# Mutating a minibinder against a fibrinogen C-terminal domain-containing protein

The target is a fibrinogen C-terminal domain-containing protein from Eumetazoa.

Target sequence: MYVFCDMQTDQGGWIVIQKRIDGSVGFHRNWNEYKRGFGDKLSDYWLGLDIIHSLTSQGDYTLRIDMEDFAGSVRYAEYNKFVIGDEKDNFRLTVDQYSGDAGDTLRLHNNAQFSTKDRDNDNSRTHCAKSFKGGWWFNRCLHCNLNGEYFSDLSKAPRRQGEGILWSEWKLWEILKRVEMKIRLKIN

Starting minibinder: QKKKKLKFKDKDEMLDYFMNLFVKIIKNNPDLTKKERHRLYDLQWDPIEKGLDNGDFELFDELLEQ

A model of the two together, with the target as the first chain:
Amino acid sequence: MYVFCDMQTDQGGWIVIQKRIDGSVGFHRNWNEYKRGFGDKLSDYWLGLDIIHSLTSQGDYTLRIDMEDFAGSVRYAEYNKFVIGDEKDNFRLTVDQYSGDAGDTLRLHNNAQFSTKDRDNDNSRTHCAKSFKGGWWFNRCLHCNLNGEYFSDLSKAPRRQGEGILWSEWKLWEILKRVEMKIRLKIN
Amino acid sequence: QKKKKLKFKDKDEMLDYFMNLFVKIIKNNPDLTKKERHRLYDLQWDPIEKGLDNGDFELFDELLEQ
Repeated sequence: MYVFCDMQTDQGGWIVIQKRIDGSVGFHRNWNEYKRGFGDKLSDYWLGLDIIHSLTSQGDYTLRIDMEDFAGSVRYAEYNKFVIGDEKDNFRLTVDQYSGDAGDTLRLHNNAQFSTKDRDNDNSRTHCAKSFKGGWWFNRCLHCNLNGEYFSDLSKAPRRQGEGILWSEWKLWEILKRVEMKIRLKIN
Repeated sequence: QKKKKLKFKDKDEMLDYFMNLFVKIIKNNPDLTKKERHRLYDLQWDPIEKGLDNGDFELFDELLEQ
């Protein structure tokens, strides 16, 4: 098993679990693809829910999310508690202990199960994964979606508000240019 | 105060309308707190889901006048 590491950010040691930098990889994928992982570790990719569960169930991990808008501004969110459940619990998200400057948006998805276009586990009668695209911890439906459809500039932004790569407590539903999700063993 | 009946062709047209309306309200009300924005977001889902349950995409526009 090979993982991509970020050795630069905040003294390094981060395992990159998701990256969106160029839109080379589609993220409107099915359940099995989100389980196993997909994409290209040198460009856009998703590590896989099985691996993320295996890591976060065997150690105490911090989640870091680095975000960039189309103006070149950068912000981040950190969660000093990050765990996802196993497949029997649909990879349920647990996050806590927020820090950063992007706003605590992922907290609004805490305790949500993972959904994909072919597996509806959200907290809505709407099939959020089909309606807003991507695999994510949809609730009713989203306040962020880092696995949303990629757009190369603001002029190509989605017709439907709520589609795209979003972090509402920073940019509302204006799409983001780049995002990375990464995890590191918690430092006491 | 005029009540407006909203009719939508399908689920997608209804979602597009309410998601765009939410953004318009937020942009026109910059003094809203984070908590107030989340409440407005949650409130928009009630008529959407009611329409989905009934297969009926007709709504009265009472939420637009708050």

Every structure here is a model, and every verdict on binding is a prediction drawn from a modelled interface, not a measurement.

1. M19F was predicted to be harmful. It replaced a flexible methionine in the binder's first helix with a rigid aromatic ring. Neither the starting design nor this candidate could be placed reliably on the target, so no contacts explain the difference. The starting design remained the running best.

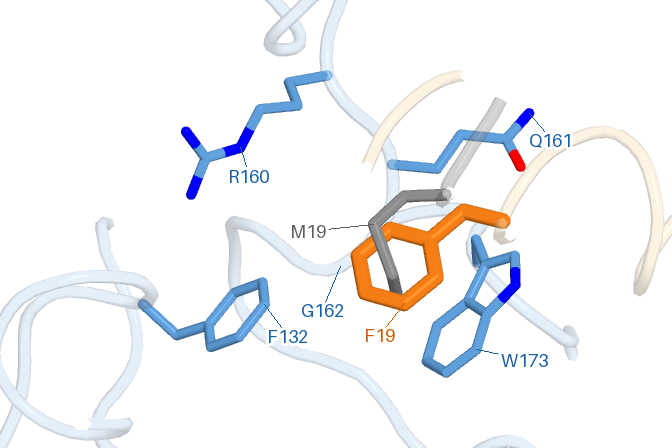
M19F near the target's Phe132, Arg160, Gln161 and Trp173, with the old side chain gray, the new one orange and target residues blue, as in all the close-ups. The close-ups each come from a single predicted structure, whose polar contacts are dashed; some don't hold up in repeat predictions, and the text doesn't count them.

2. With D12L, predicted affinity fell. The mutation traded a negative charge in the first helix for a hydrophobic side chain, but the binder's position was again too uncertain to tie the loss to any contact. It was dropped.

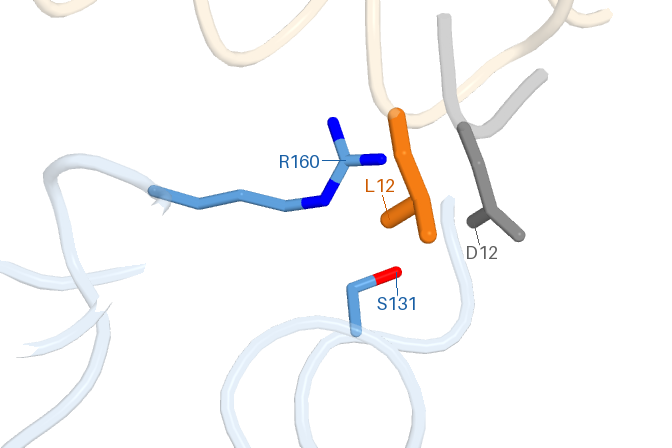
D12L beside the target's Ser131 and Arg160.

3. M19T was predicted to be harmless, though no better than the start. Threonine is smaller and more polar than methionine, and this position seemed to tolerate it better than phenylalanine. With the placement still unresolved, the reason was unclear, and Met19 stayed.

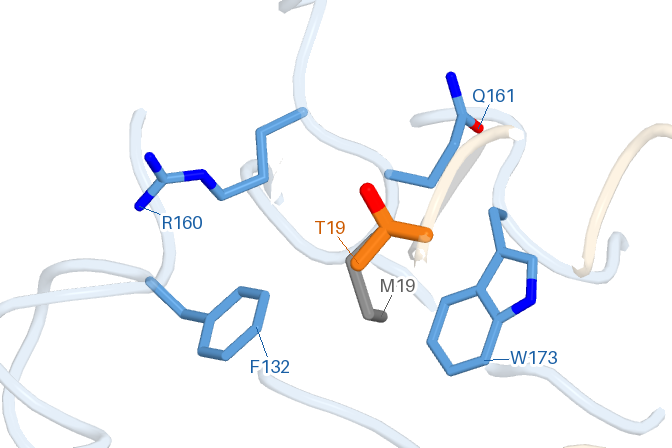
M19T with the target's Phe132, Arg160, Gln161 and Trp173.

4. R37A made the modelled interaction much stronger. The binder now settled into a credible position, with Ala37, in its second helix, just grazing the target's Leu172. So faint a contact is unlikely to account for the gain. More plausibly, the long, charged arginine had been an obstacle beside that hydrophobic leucine, and trimming it let the helix approach. This candidate became the running best.

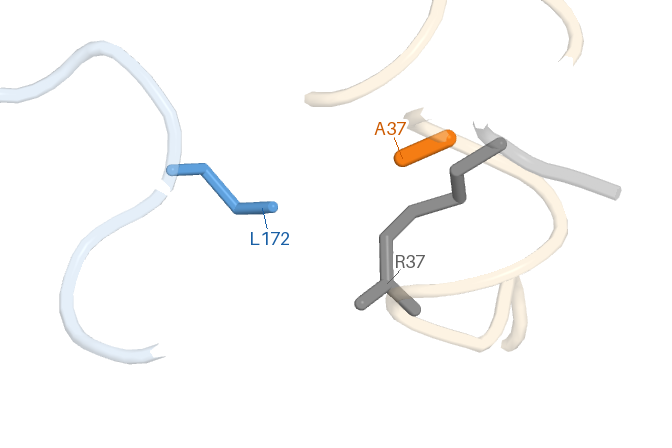
R37A next to the target's Leu172.

5. D16M, added on top of R37A, was computed to be highly favorable. Asp16 in the first helix had formed a salt bridge with the target's Arg160, whereas methionine lay against both Arg160 and Phe132. Nearby, the binder's Lys11 gained a hydrogen bond to the backbone of Arg125 and a contact with Thr126, and its Asp12 gained a hydrogen bond to Ser131. In exchange, the binder lost the contacts of Leu15 and the Asp12 backbone with Arg160, and that of His38 with His143. Covering an aromatic ring and the nonpolar stem of an arginine was apparently worth more than the charge pair. The running best now carried R37A+D16M.

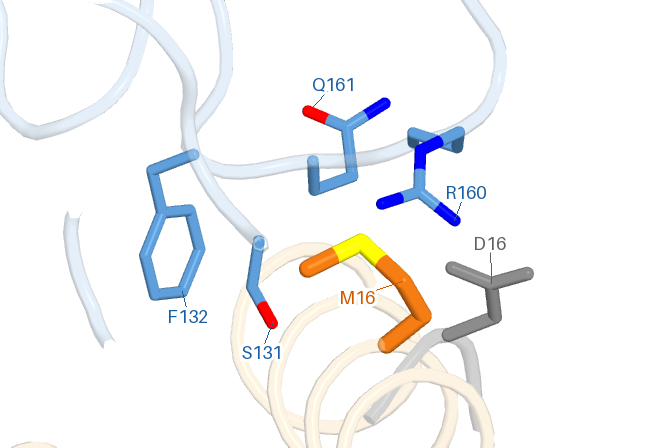
D16M among the target's Ser131, Phe132, Arg160 and Gln161.

6. D12E lowered predicted affinity. The binder's Asp12 had both a salt bridge with the target's Arg160 and a hydrogen bond to Ser131. Glutamate, one carbon longer, kept the salt bridge but merely rested against the serine. Together with the earlier leucine result, this suggests that the position needs both a negative charge and a short reach. Asp12 was retained.

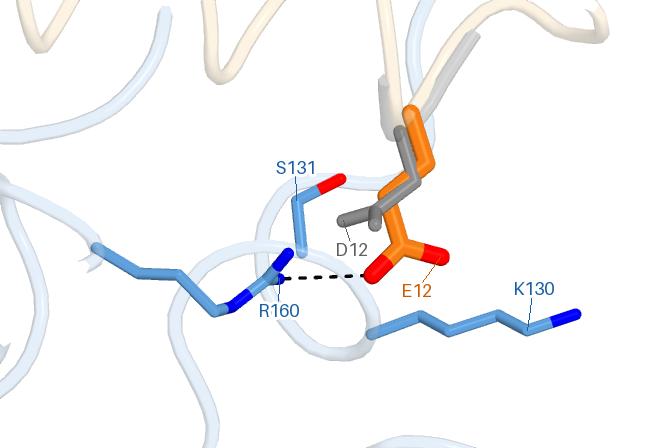
D12E with the target's Lys130, Ser131 and Arg160.

7. F22Y was predicted to be very harmful. Phe22, in the first helix, had nestled against the target's Trp173, and with tyrosine the binder no longer had a dependable placement. The only addition was a hydroxyl group, which may have been too bulky or too polar for this hydrophobic contact. The running best was unchanged.

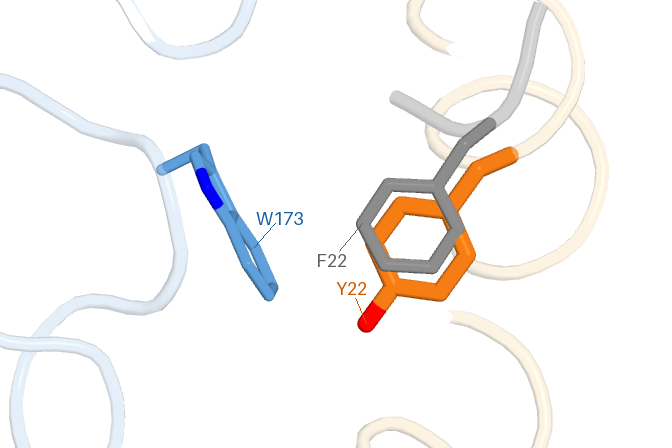
F22Y beside the target's Trp173.

8. After H38S, the modelled interaction was far weaker. His38 in the second helix had hydrogen-bonded to the target's Ser168 while lying against both Ser168 and Glu169. Serine can also form hydrogen bonds, but it probably lacked the reach and surface to stand in for the ring. The candidate could not be positioned with confidence and was set aside.

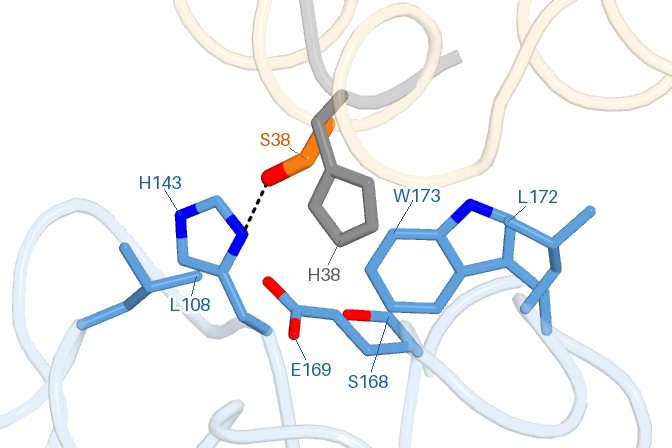
H38S among the target's Leu108, His143, Ser168, Glu169, Leu172 and Trp173.

9. E49I sent predicted affinity sharply down. Glu49, farther along the second helix, had formed a salt bridge with the target's Arg140. Isoleucine cannot pair with a charge, and the model lost its well-defined binding arrangement. Unlike the salt bridge at binder position 16, this one seemed hard to replace with a hydrophobic side chain, and Glu49 stayed.

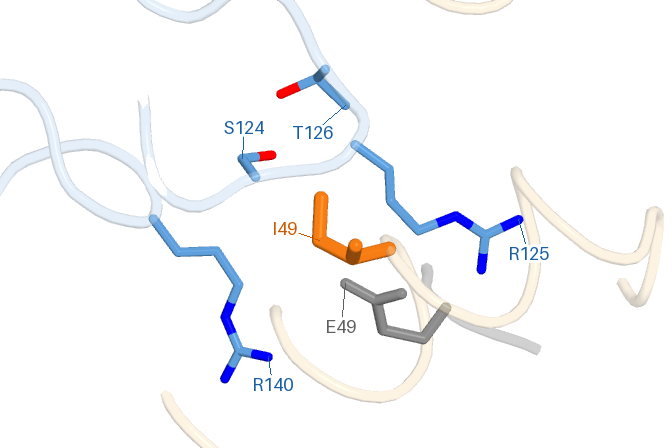
E49I, overlaid on the earlier design's pose, with the target's Ser124, Arg125, Thr126 and Arg140.

10. K11R was computed to be unfavorable. Lys11 in the first helix had hydrogen-bonded to the backbone of the target's Arg125 and touched Thr126. Arginine instead leaned on Arg125, bringing like charges close together, which probably contributed to the decline. The second helix picked up contacts with the target's Leu142, His143 and Ser124, but the first lost others with Thr126, Trp173 and the Arg159 backbone. The running best kept its lysine.

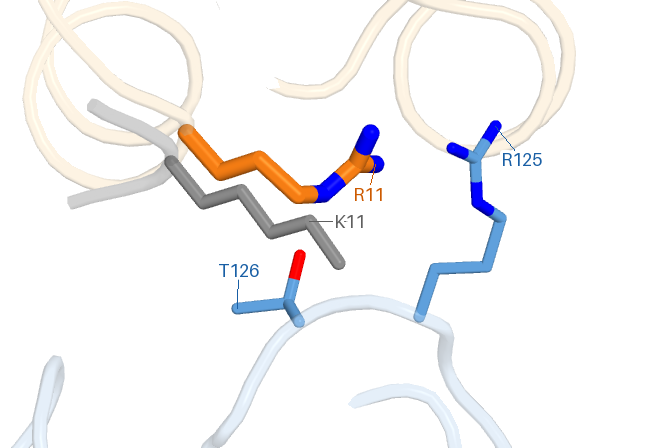
K11R next to the target's Arg125 and Thr126.

11. With L52E, the modelled interaction became much weaker. Leu52, in the second helix, had rested against the target's Arg125 and hydrogen-bonded to it through the binder's backbone. Glutamate might look like a natural partner for arginine, yet this candidate had no reliable placement and was discarded. The leucine's nonpolar surface was probably what mattered, especially as the binder's neighboring Asp53 already supplied a salt bridge to Arg125.

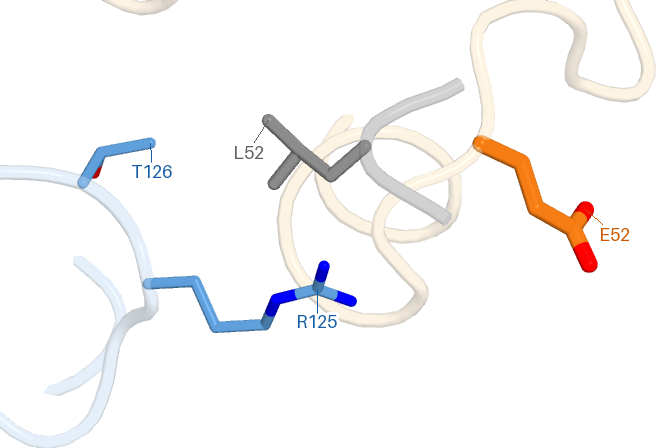
L52E, superimposed on the earlier design's pose, with the target's Arg125 and Thr126.

12. L15S caused a large fall in predicted affinity. Leu15 in the first helix had sat against the target's Thr126, while the smaller serine only brushed Thr126 and Ser131. Some new contacts appeared elsewhere, but the binder's Asn20 lost its hydrogen bond to the Arg159 backbone, and its Tyr41 lost its hold on Arg140. The leucine's bulk may therefore help seat both helices, and it was kept.

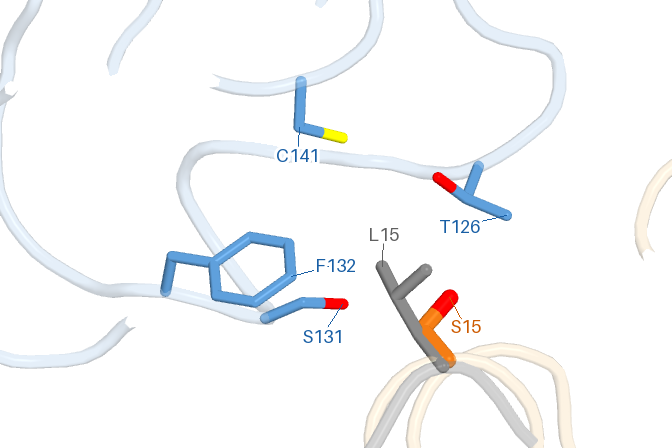
L15S with the target's Thr126, Ser131, Phe132 and Cys141.

13. Y41D was computed to be strongly unfavorable. Tyr41, in the second helix, had hydrogen-bonded to the target's backbone at Arg140, Cys141 and Leu142, and fitted against Arg140, His143 and Trp173. Aspartate is probably too short to reach that backbone, and it offers no ring to cover those side chains. The binder's position became uncertain, and the mutation was not carried forward.

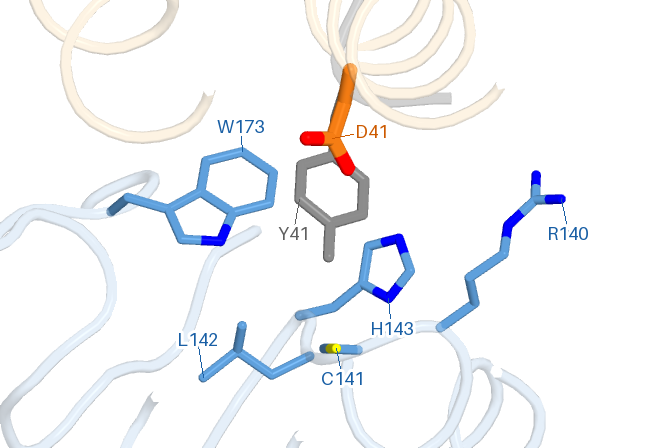
Y41D, laid onto the earlier design's pose, with the target's Arg140, Cys141, Leu142, His143 and Trp173.

14. N20T weakened the modelled interaction. Asn20 in the first helix had hydrogen-bonded to the target's backbone at Arg159 and Gln161, and also lay against Gln161. Threonine kept only a glancing contact with Gln161, while the binder's Lys11 slipped off Thr126 and its Met19 off Trp173. An amide, able to both donate and accept hydrogen bonds, appears well matched to this loop, so Asn20 remained.

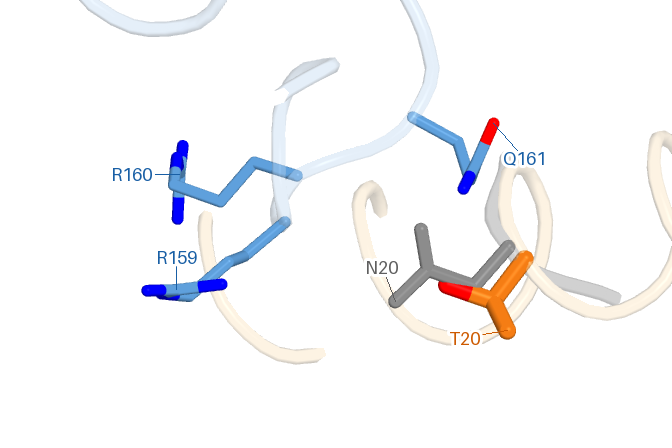
N20T beside the target's Arg159, Arg160 and Gln161.

15. W45Q was predicted to be harmful. Trp45 in the second helix had covered the target's Arg140 and Cys141 and hydrogen-bonded to the Arg140 backbone. Glutamine kept only the contact with Arg140. The binder's Asp42, Asp46 and Glu49 found new polar partners, but its Tyr41 let go of Arg140 and its Ile26 of Leu172. Those polar gains apparently could not make up for the broad indole ring, and the running best stood.

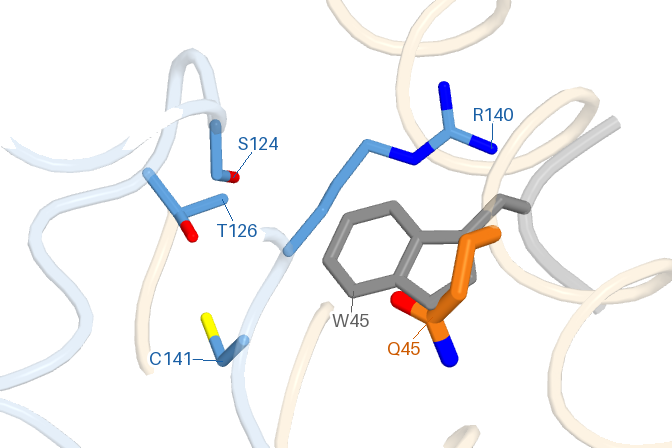
W45Q with the target's Ser124, Thr126, Arg140 and Cys141.

The best design overall was R37A+D16M, with a confidently modelled interface and a predicted affinity far above that of the start.

Final sequence: QKKKKLKFKDKDEMLMYFMNLFVKIIKNNPDLTKKEAHRLYDLQWDPIEKGLDNGDFELFDELLEQ

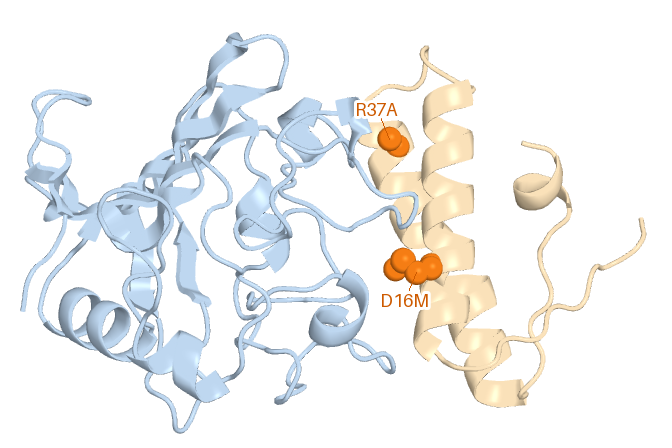
The whole final complex, with the target pale blue, the binder pale orange and the side chains that differ from the start as orange spheres.

Against this target, the predictions favor a small residue at binder position 37, beside the target's Leu172, and methionine at position 16, over its Phe132 and Arg160. They also favor keeping nonpolar bulk where the binder's Leu15 meets Thr126, Phe22 meets Trp173 and Leu52 meets Arg125. The binder's Tyr41 and Trp45 supply large rings that hydrogen-bond to the backbone of the target's Arg140 loop.

The favored polar contacts are particular about shape. They pair the binder's Lys11 with the Arg125 backbone, Asp12 with Ser131 and Arg160, Asn20 with the Arg159 and Gln161 backbone, His38 with Ser168, and Glu49 with Arg140. The predictions argue against arginine at binder positions 11 and 37, a hydroxyl on Phe22, and shrinking the large contact residues. They also caution against choosing an acidic side chain simply because a target arginine is near, since hydrophobic ones did better at positions 16 and 52.